The surface this binder covers is a patchwork of strand, helix and loop, with acidic side chains scattered among aromatic and aliphatic ones. It belongs to a DUF1963 domain-containing protein from Alteromonas sediminis.

Our target: MVWAMPSPGLPFLPKATVNKECYAMTMFTRPDFLEEKSKKVSIWASTVPQSEIPDDYFAESYGEDDDYSEFCKDFNMGWYDHDFAEIADEYGENNLEKLSLASFGESFAEEACKQCGDAIIDVFFLLYDIKYDPSRSGVKESKYFRFIGVFNYEV

Our starting minibinder: MKTVYKIEFVFDSEEGRRRFIEEQGLESRNKEVEFNGVTIPIKVYLMLDKILNRLIASPDPSVPASVIEEYVKFLSEVAKEYGGTAYYKEINL

A model of the two together, with the target as the first chain:
Amino acid sequence: MVWAMPSPGLPFLPKATVNKECYAMTMFTRPDFLEEKSKKVSIWASTVPQSEIPDDYFAESYGEDDDYSEFCKDFNMGWYDHDFAEIADEYGENNLEKLSLASFGESFAEEACKQCGDAIIDVFFLLYDIKYDPSRSGVKESKYFRFIGVFNYEV
Amino acid sequence: MKTVYKIEFVFDSEEGRRRFIEEQGLESRNKEVEFNGVTIPIKVYLMLDKILNRLIASPDPSVPASVIEEYVKFLSEVAKEYGGTAYYKEINL
Repeated sequence: MVWAMPSPGLPFLPKATVNKECYAMTMFTRPDFLEEKSKKVSIWASTVPQSEIPDDYFAESYGEDDDYSEFCKDFNMGWYDHDFAEIADEYGENNLEKLSLASFGESFAEEACKQCGDAIIDVFFLLYDIKYDPSRSGVKESKYFRFIGVFNYEV
Repeated sequence: MKTVYKIEFVFDSEEGRRRFIEEQGLESRNKEVEFNGVTIPIKVYLMLDKILNRLIASPDPSVPASVIEEYVKFLSEVAKEYGGTAYYKEINL
């Protein structure tokens, strides 16, 4: 398939196609922040009630060239491994309890809770072995979430 | 002092953990399970193929400790078929 060639007068929609596979390398569109075995956890806190967050906010969009969730789009992230993501939301009466119930929450719940100030958080999103850096992504807060920091976790 | 409980599963192998997740239909989301006539709100956290062959399940803090202790005994028996054991952990806040 030689998409760019065959369209010298052809459809105005090359499929990105071609070459969409040839140009599907999107290495320049969004950084990733993976740091394997770093024992860092990046945490975001919701800024709206949970009922206002779309049910599919973290779901991947399975388009031809787009595998990113709305979360990733909002925070300018390349991708993350879903096996390293956790949501802490419904259970727990307060921020400290919610965070403490996550897999390794004992390690970071107190420090992360301090970054919430007096806010009562409905939903926390956690990415293990990710060191998010808003100075590189350009985004600290978006439609539904605010980045609250990077913390250490222990197994 | 407030205490919350977590249930930790530990498996002898990654394959045992994988089979347990699949055959028990575990998903990383909030759910309610029925155990001996008691409803237990609980969330399973499926993180960590790469750290240890473990799972964490966190009951809502409102669930009485005695219920969790009984449930853990049952879960440990279920897990044995997969080379696993269940324990509970107390987290003091």

Every structure and outcome we discuss is computed, a plausible prediction that no experiment has checked.

## Round 1: position 91

We begin with I to V at position 91 of the binder, where isoleucine rests against target E106. The variant is predicted to lose affinity. Valine still reaches E106, but binder N30 and K31 let go of target D89 and Y91, a distant change that local contacts don't explain.

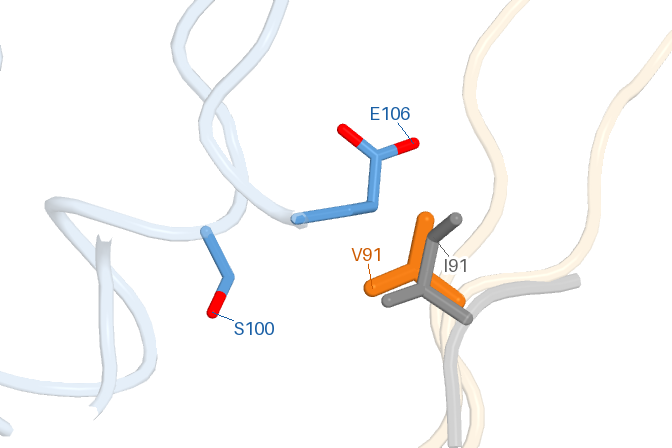
I to V at position 91 beside target S100 and E106, with the old side chain gray, the new one orange and target residues blue. These views use one predicted model apiece and draw its polar contacts as dashes; the text counts only contacts that most of the models share.

## Round 2: position 45

Next comes Y to L at position 45, whose ring lies against target E86, L101 and A102. This loosens the modelled grip. Leucine keeps E86 but trades the others for S103, and the binder repositions. The broad ring probably fills this space better.

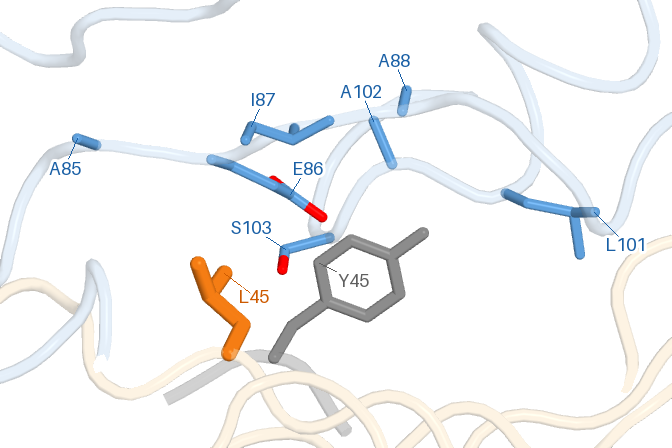
Y to L at position 45, with target E86, L101, A102 and S103.

## Round 3: position 56

Binder I56 leans on target S103. I to Q at position 56 yields a looser binder in the model. Glutamine still meets S103, but the binder moves and loses hydrogen bonds to target D89 and Y91. A flexible polar chain may give poorer support.

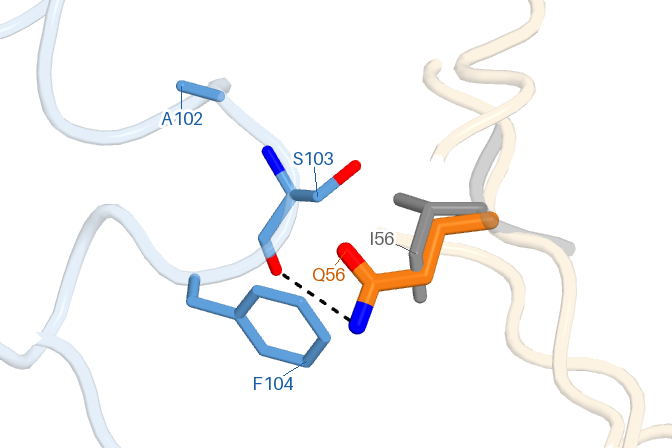
I to Q at position 56, with target A102, S103 and F104.

## Round 4: positions 29 and 32

Now we pair R to K at position 29 with E to R at position 32. Neither original residue has a lasting target contact. Predicted affinity increases, and we carry both forward. Binder K29 stays unengaged, while R32 grazes target Y91. Added positive charge may suit this acidic neighborhood, though we cannot credit either replacement alone.

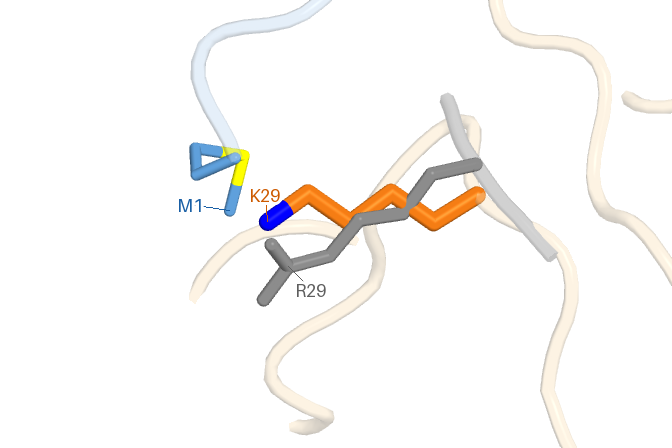
R to K at position 29, with target M1.

## Round 5: positions 29 and 93

We try K to P at position 29, which is free of the target, and L to F at position 93, which touches target L96 and E97. The prediction is strongly unfavorable. Phenylalanine adds target S100, but binder N30 and K31 lose their hold. Proline may distort their strand, though the pairing leaves blame uncertain.

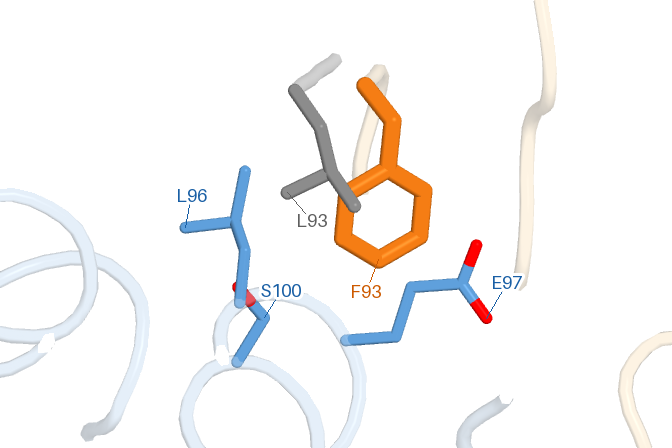
L to F at position 93, with target L96, E97 and S100.

## Round 6: positions 41 and 91

Here are P to R at position 41 and I to Y at position 91, residues that contact target Y91 and E106 respectively. The variant loses much of its predicted affinity. Both contacts survive, and arginine adds a salt bridge to target E90, yet binder N30 and K31 disengage. Perhaps the added bulk fits poorly.

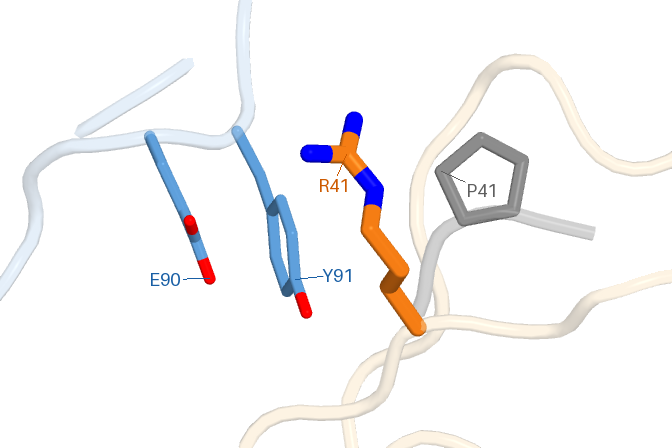
P to R at position 41, with target E90 and Y91.

## Round 7: positions 31 and 45

Binder K31 hydrogen-bonds through its backbone to target Y91, and Y45 covers target E86, L101 and A102. Introducing K to M at position 31 and Y to I at position 45 greatly loosens the computed grip. The binder settles differently, with methionine against target W3 and isoleucine against E86 and S103. This echoes round 2, so losing the ring plausibly contributes.

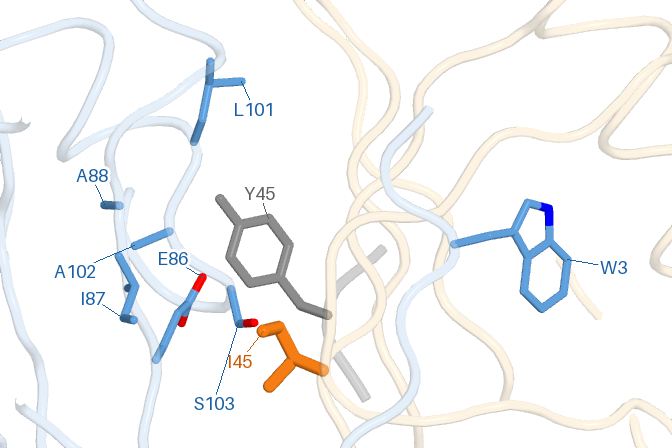
Y to I at position 45, with target E86, L101, A102 and S103.

## Round 8: position 59

P to V at position 59 replaces a residue that only brushes target L101. It yields a far looser binder in the model. Valine brushes L101 too, but binder D60 and P61 lose contacts with target G92 and E97. Proline's rigidity probably positions the loop that follows.

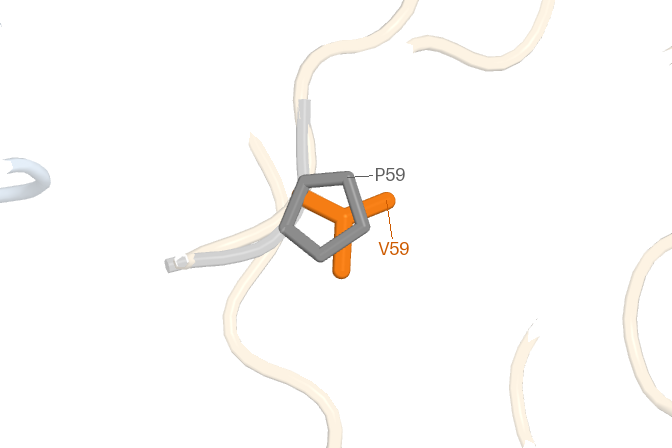
P to V at position 59, with no target residue near enough to draw.

## Round 9: position 60

Binder D60 sits against target Y91 and hydrogen-bonds to the backbone of G92. With D to L at position 60, predicted affinity falls sharply. Leucine keeps Y91 but cannot make that bond, and binder P61 leaves target G92 and L101. The polar link seems to secure this loop.

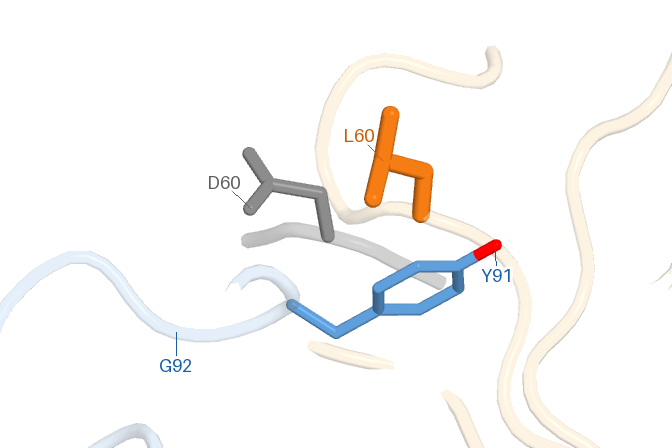
D to L at position 60, with target Y91 and G92.

## Round 10: position 30

Binder N30 hydrogen-bonds to target D89 and touches Y91. N to D at position 30 is predicted to be highly unfavorable. Both contacts vanish, and aspartate lies near target E90. We have exchanged a hydrogen-bond donor for a negative charge, so repulsion is the likely reason.

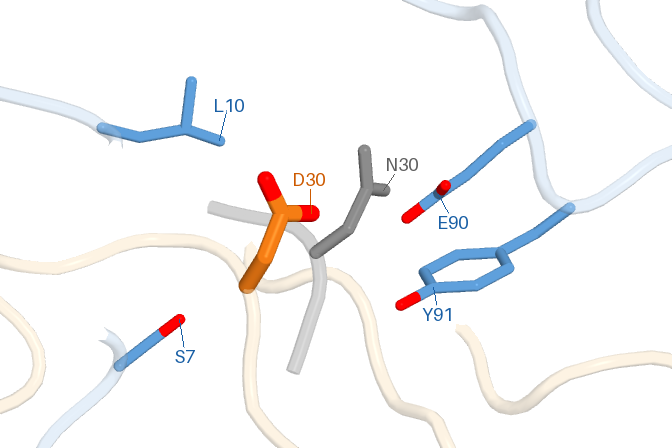
N to D at position 30, with target E90 and Y91 and the old binder overlaid on the new pose.

## Round 11: positions 29 and 41

We combine K to H at position 29, which makes no regular target contact, with P to R at position 41, which meets target Y91. The variant loses substantial predicted affinity. Histidine stays unengaged and arginine keeps Y91, but hydrogen bonds to target D89, Y91 and G92 disappear. Arginine here is a suspect, given round 6, but is never tested alone.

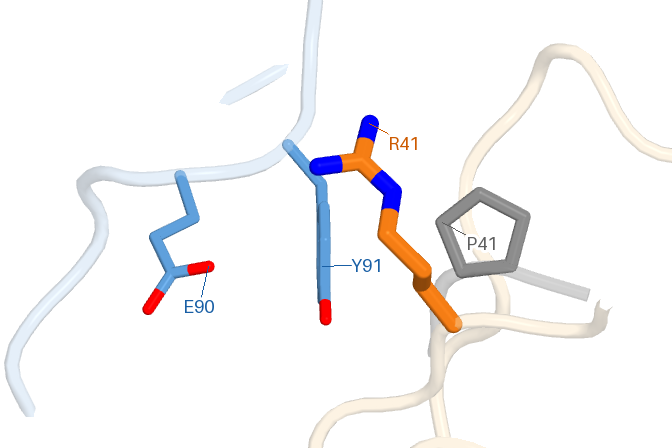
P to R at position 41, with target E90 and Y91.

## Round 12: positions 30 and 52

N to D at position 30 returns, alongside L to A at position 52. The asparagine engages target D89 and Y91, and the leucine target V155. The modelled grip loosens markedly. Aspartate faces both D89 and E90, while alanine scarcely reaches V155. Round 10 suggests the charge alone could account for this.

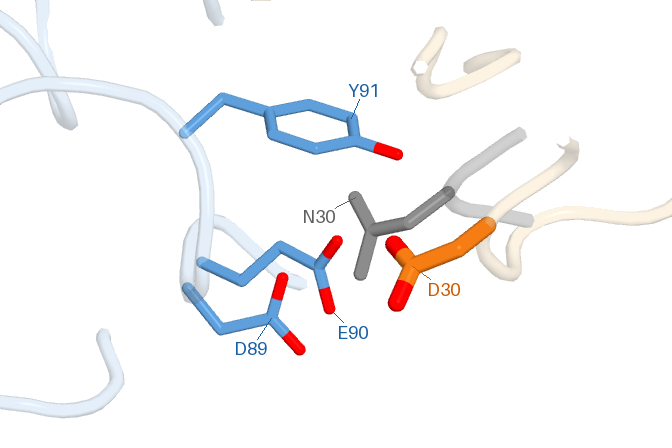
N to D at position 30, with target D89, E90 and Y91.

## Round 13: position 28

S to V at position 28 alters a loop residue with no persistent target contact. It yields a weaker predicted binder. Valine finds no partner either, yet nearby binder N30 and K31 release target D89 and Y91. The effect may travel through the backbone.

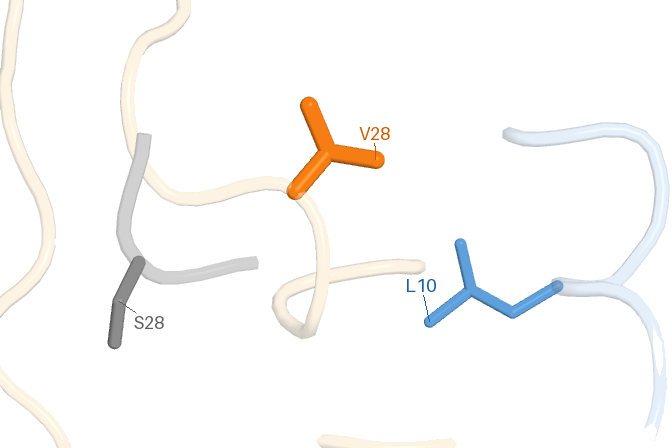
S to V at position 28, with target L10 and the old binder overlaid on the new pose.

## Round 14: position 43

Binder K43 forms a salt bridge with target D89, hydrogen-bonds to the backbone of I87 and touches Y91. With K to V at position 43, predicted affinity increases, and this becomes the best design so far. Valine keeps only Y91, but binder Y45 takes over the I87 bond, giving up target L101, and binder L48 reaches target F84. A compact, strand-favoring residue may let its neighbors settle better.

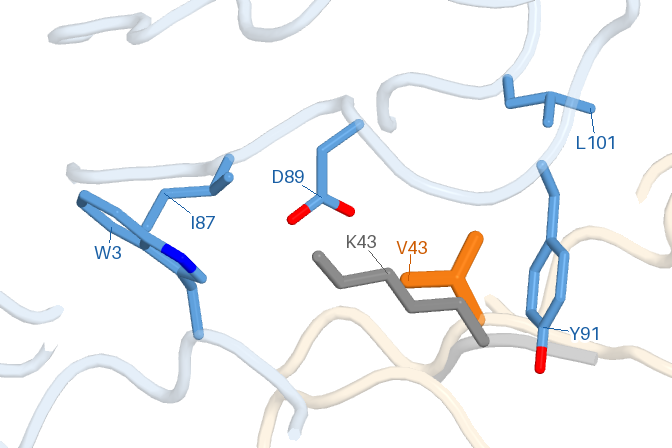
K to V at position 43, with target I87, D89 and Y91.

## Round 15: positions 30 and 45

Next are N to L at position 30 and Y to G at position 45. The asparagine holds target D89 and Y91; the tyrosine now contacts E86, I87 and A102. The prediction is very unfavorable. Leucine meets only target E90, and glycine just skims S103. Both hydrogen bonds are gone, and either loss could matter.

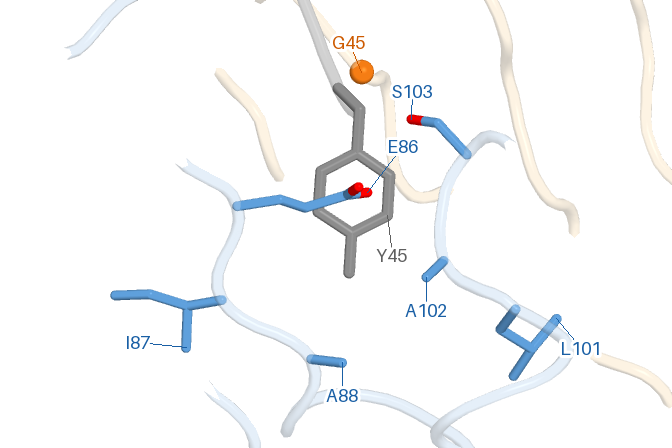
Y to G at position 45, with target E86, I87, A102 and S103.

## Round 16: positions 56 and 93

We make I to L at position 56, beside target S103, and L to M at position 93, beside target L96 and E97. Predicted affinity drops steeply. Leucine adds target F104, methionine trades E97 for S100, and binder L52 loses target V155. These modest changes don't explain so large a drop.

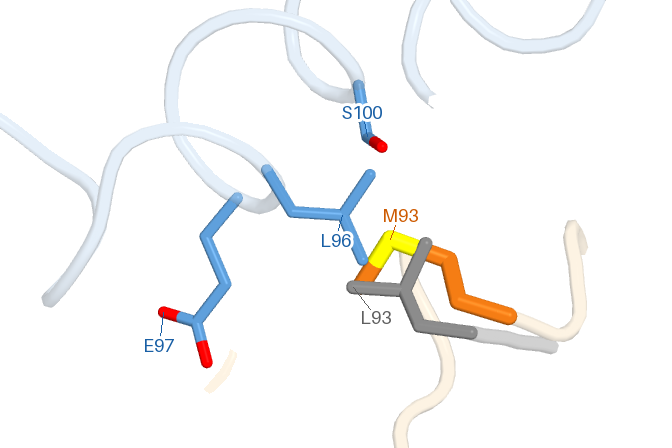
L to M at position 93, with target L96, E97 and S100.

## Round 17: position 6

Binder K6 hydrogen-bonds to the backbones of target S100, A102 and S103, lies along L101 and forms a salt bridge with E106. K to I at position 6 greatly weakens the predicted grip. The model cannot place this variant reliably, so its contacts are unknown. Isoleucine offers neither charge nor a side-chain donor, which suggests lysine is an anchor.

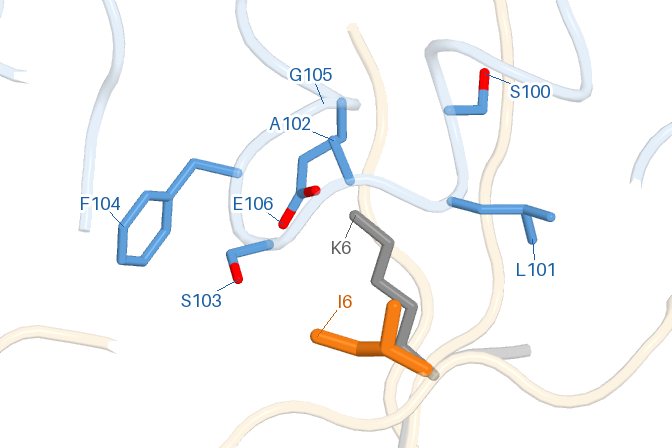
K to I at position 6, with target S100 through E106 and the variant overlaid on the earlier design's pose.

## What this target wants

The best design overall comes from round 14 and carries R to K at position 29, E to R at position 32 and K to V at position 43. It is predicted to bind far better than the start, with a confidently modelled interface.

Its sequence: MKTVYKIEFVFDSEEGRRRFIEEQGLESKNKRVEFNGVTIPIVVYLMLDKILNRLIASPDPSVPASVIEEYVKFLSEVAKEYGGTAYYKEINL

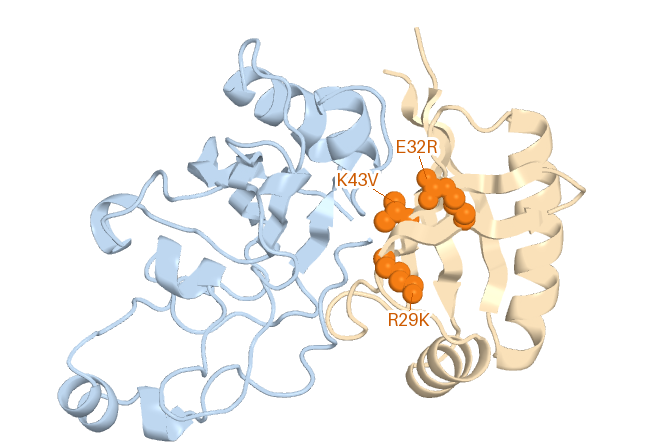
The final complex, with the target pale blue, the binder pale orange and side chains that differ from the start as orange spheres.

The predictions favor lysine at binder position 6, where the target offers backbone oxygens and E106, and tyrosine at 45, spanning target E86, I87 and A102. Around target D89 to G92, they favor a neutral donor at binder 30, compact valine at 43, and aspartate at 60 preceded by proline. Binder R32 forms a salt bridge with target E90 in the final model, although its contribution is never isolated. Nonpolar binder M47, L48 and L52 cover target F84, F104, Y128 and V155, and the original I56, I91 and L93 remain the preferred choices.

The predictions argue against negative charge at binder position 30, aliphatic substitutes for the ring at 45, and removing the polar groups at 6 or 60. They also caution against counting on salt bridges alone: a design can add one and fare worse, or give one up and fare better.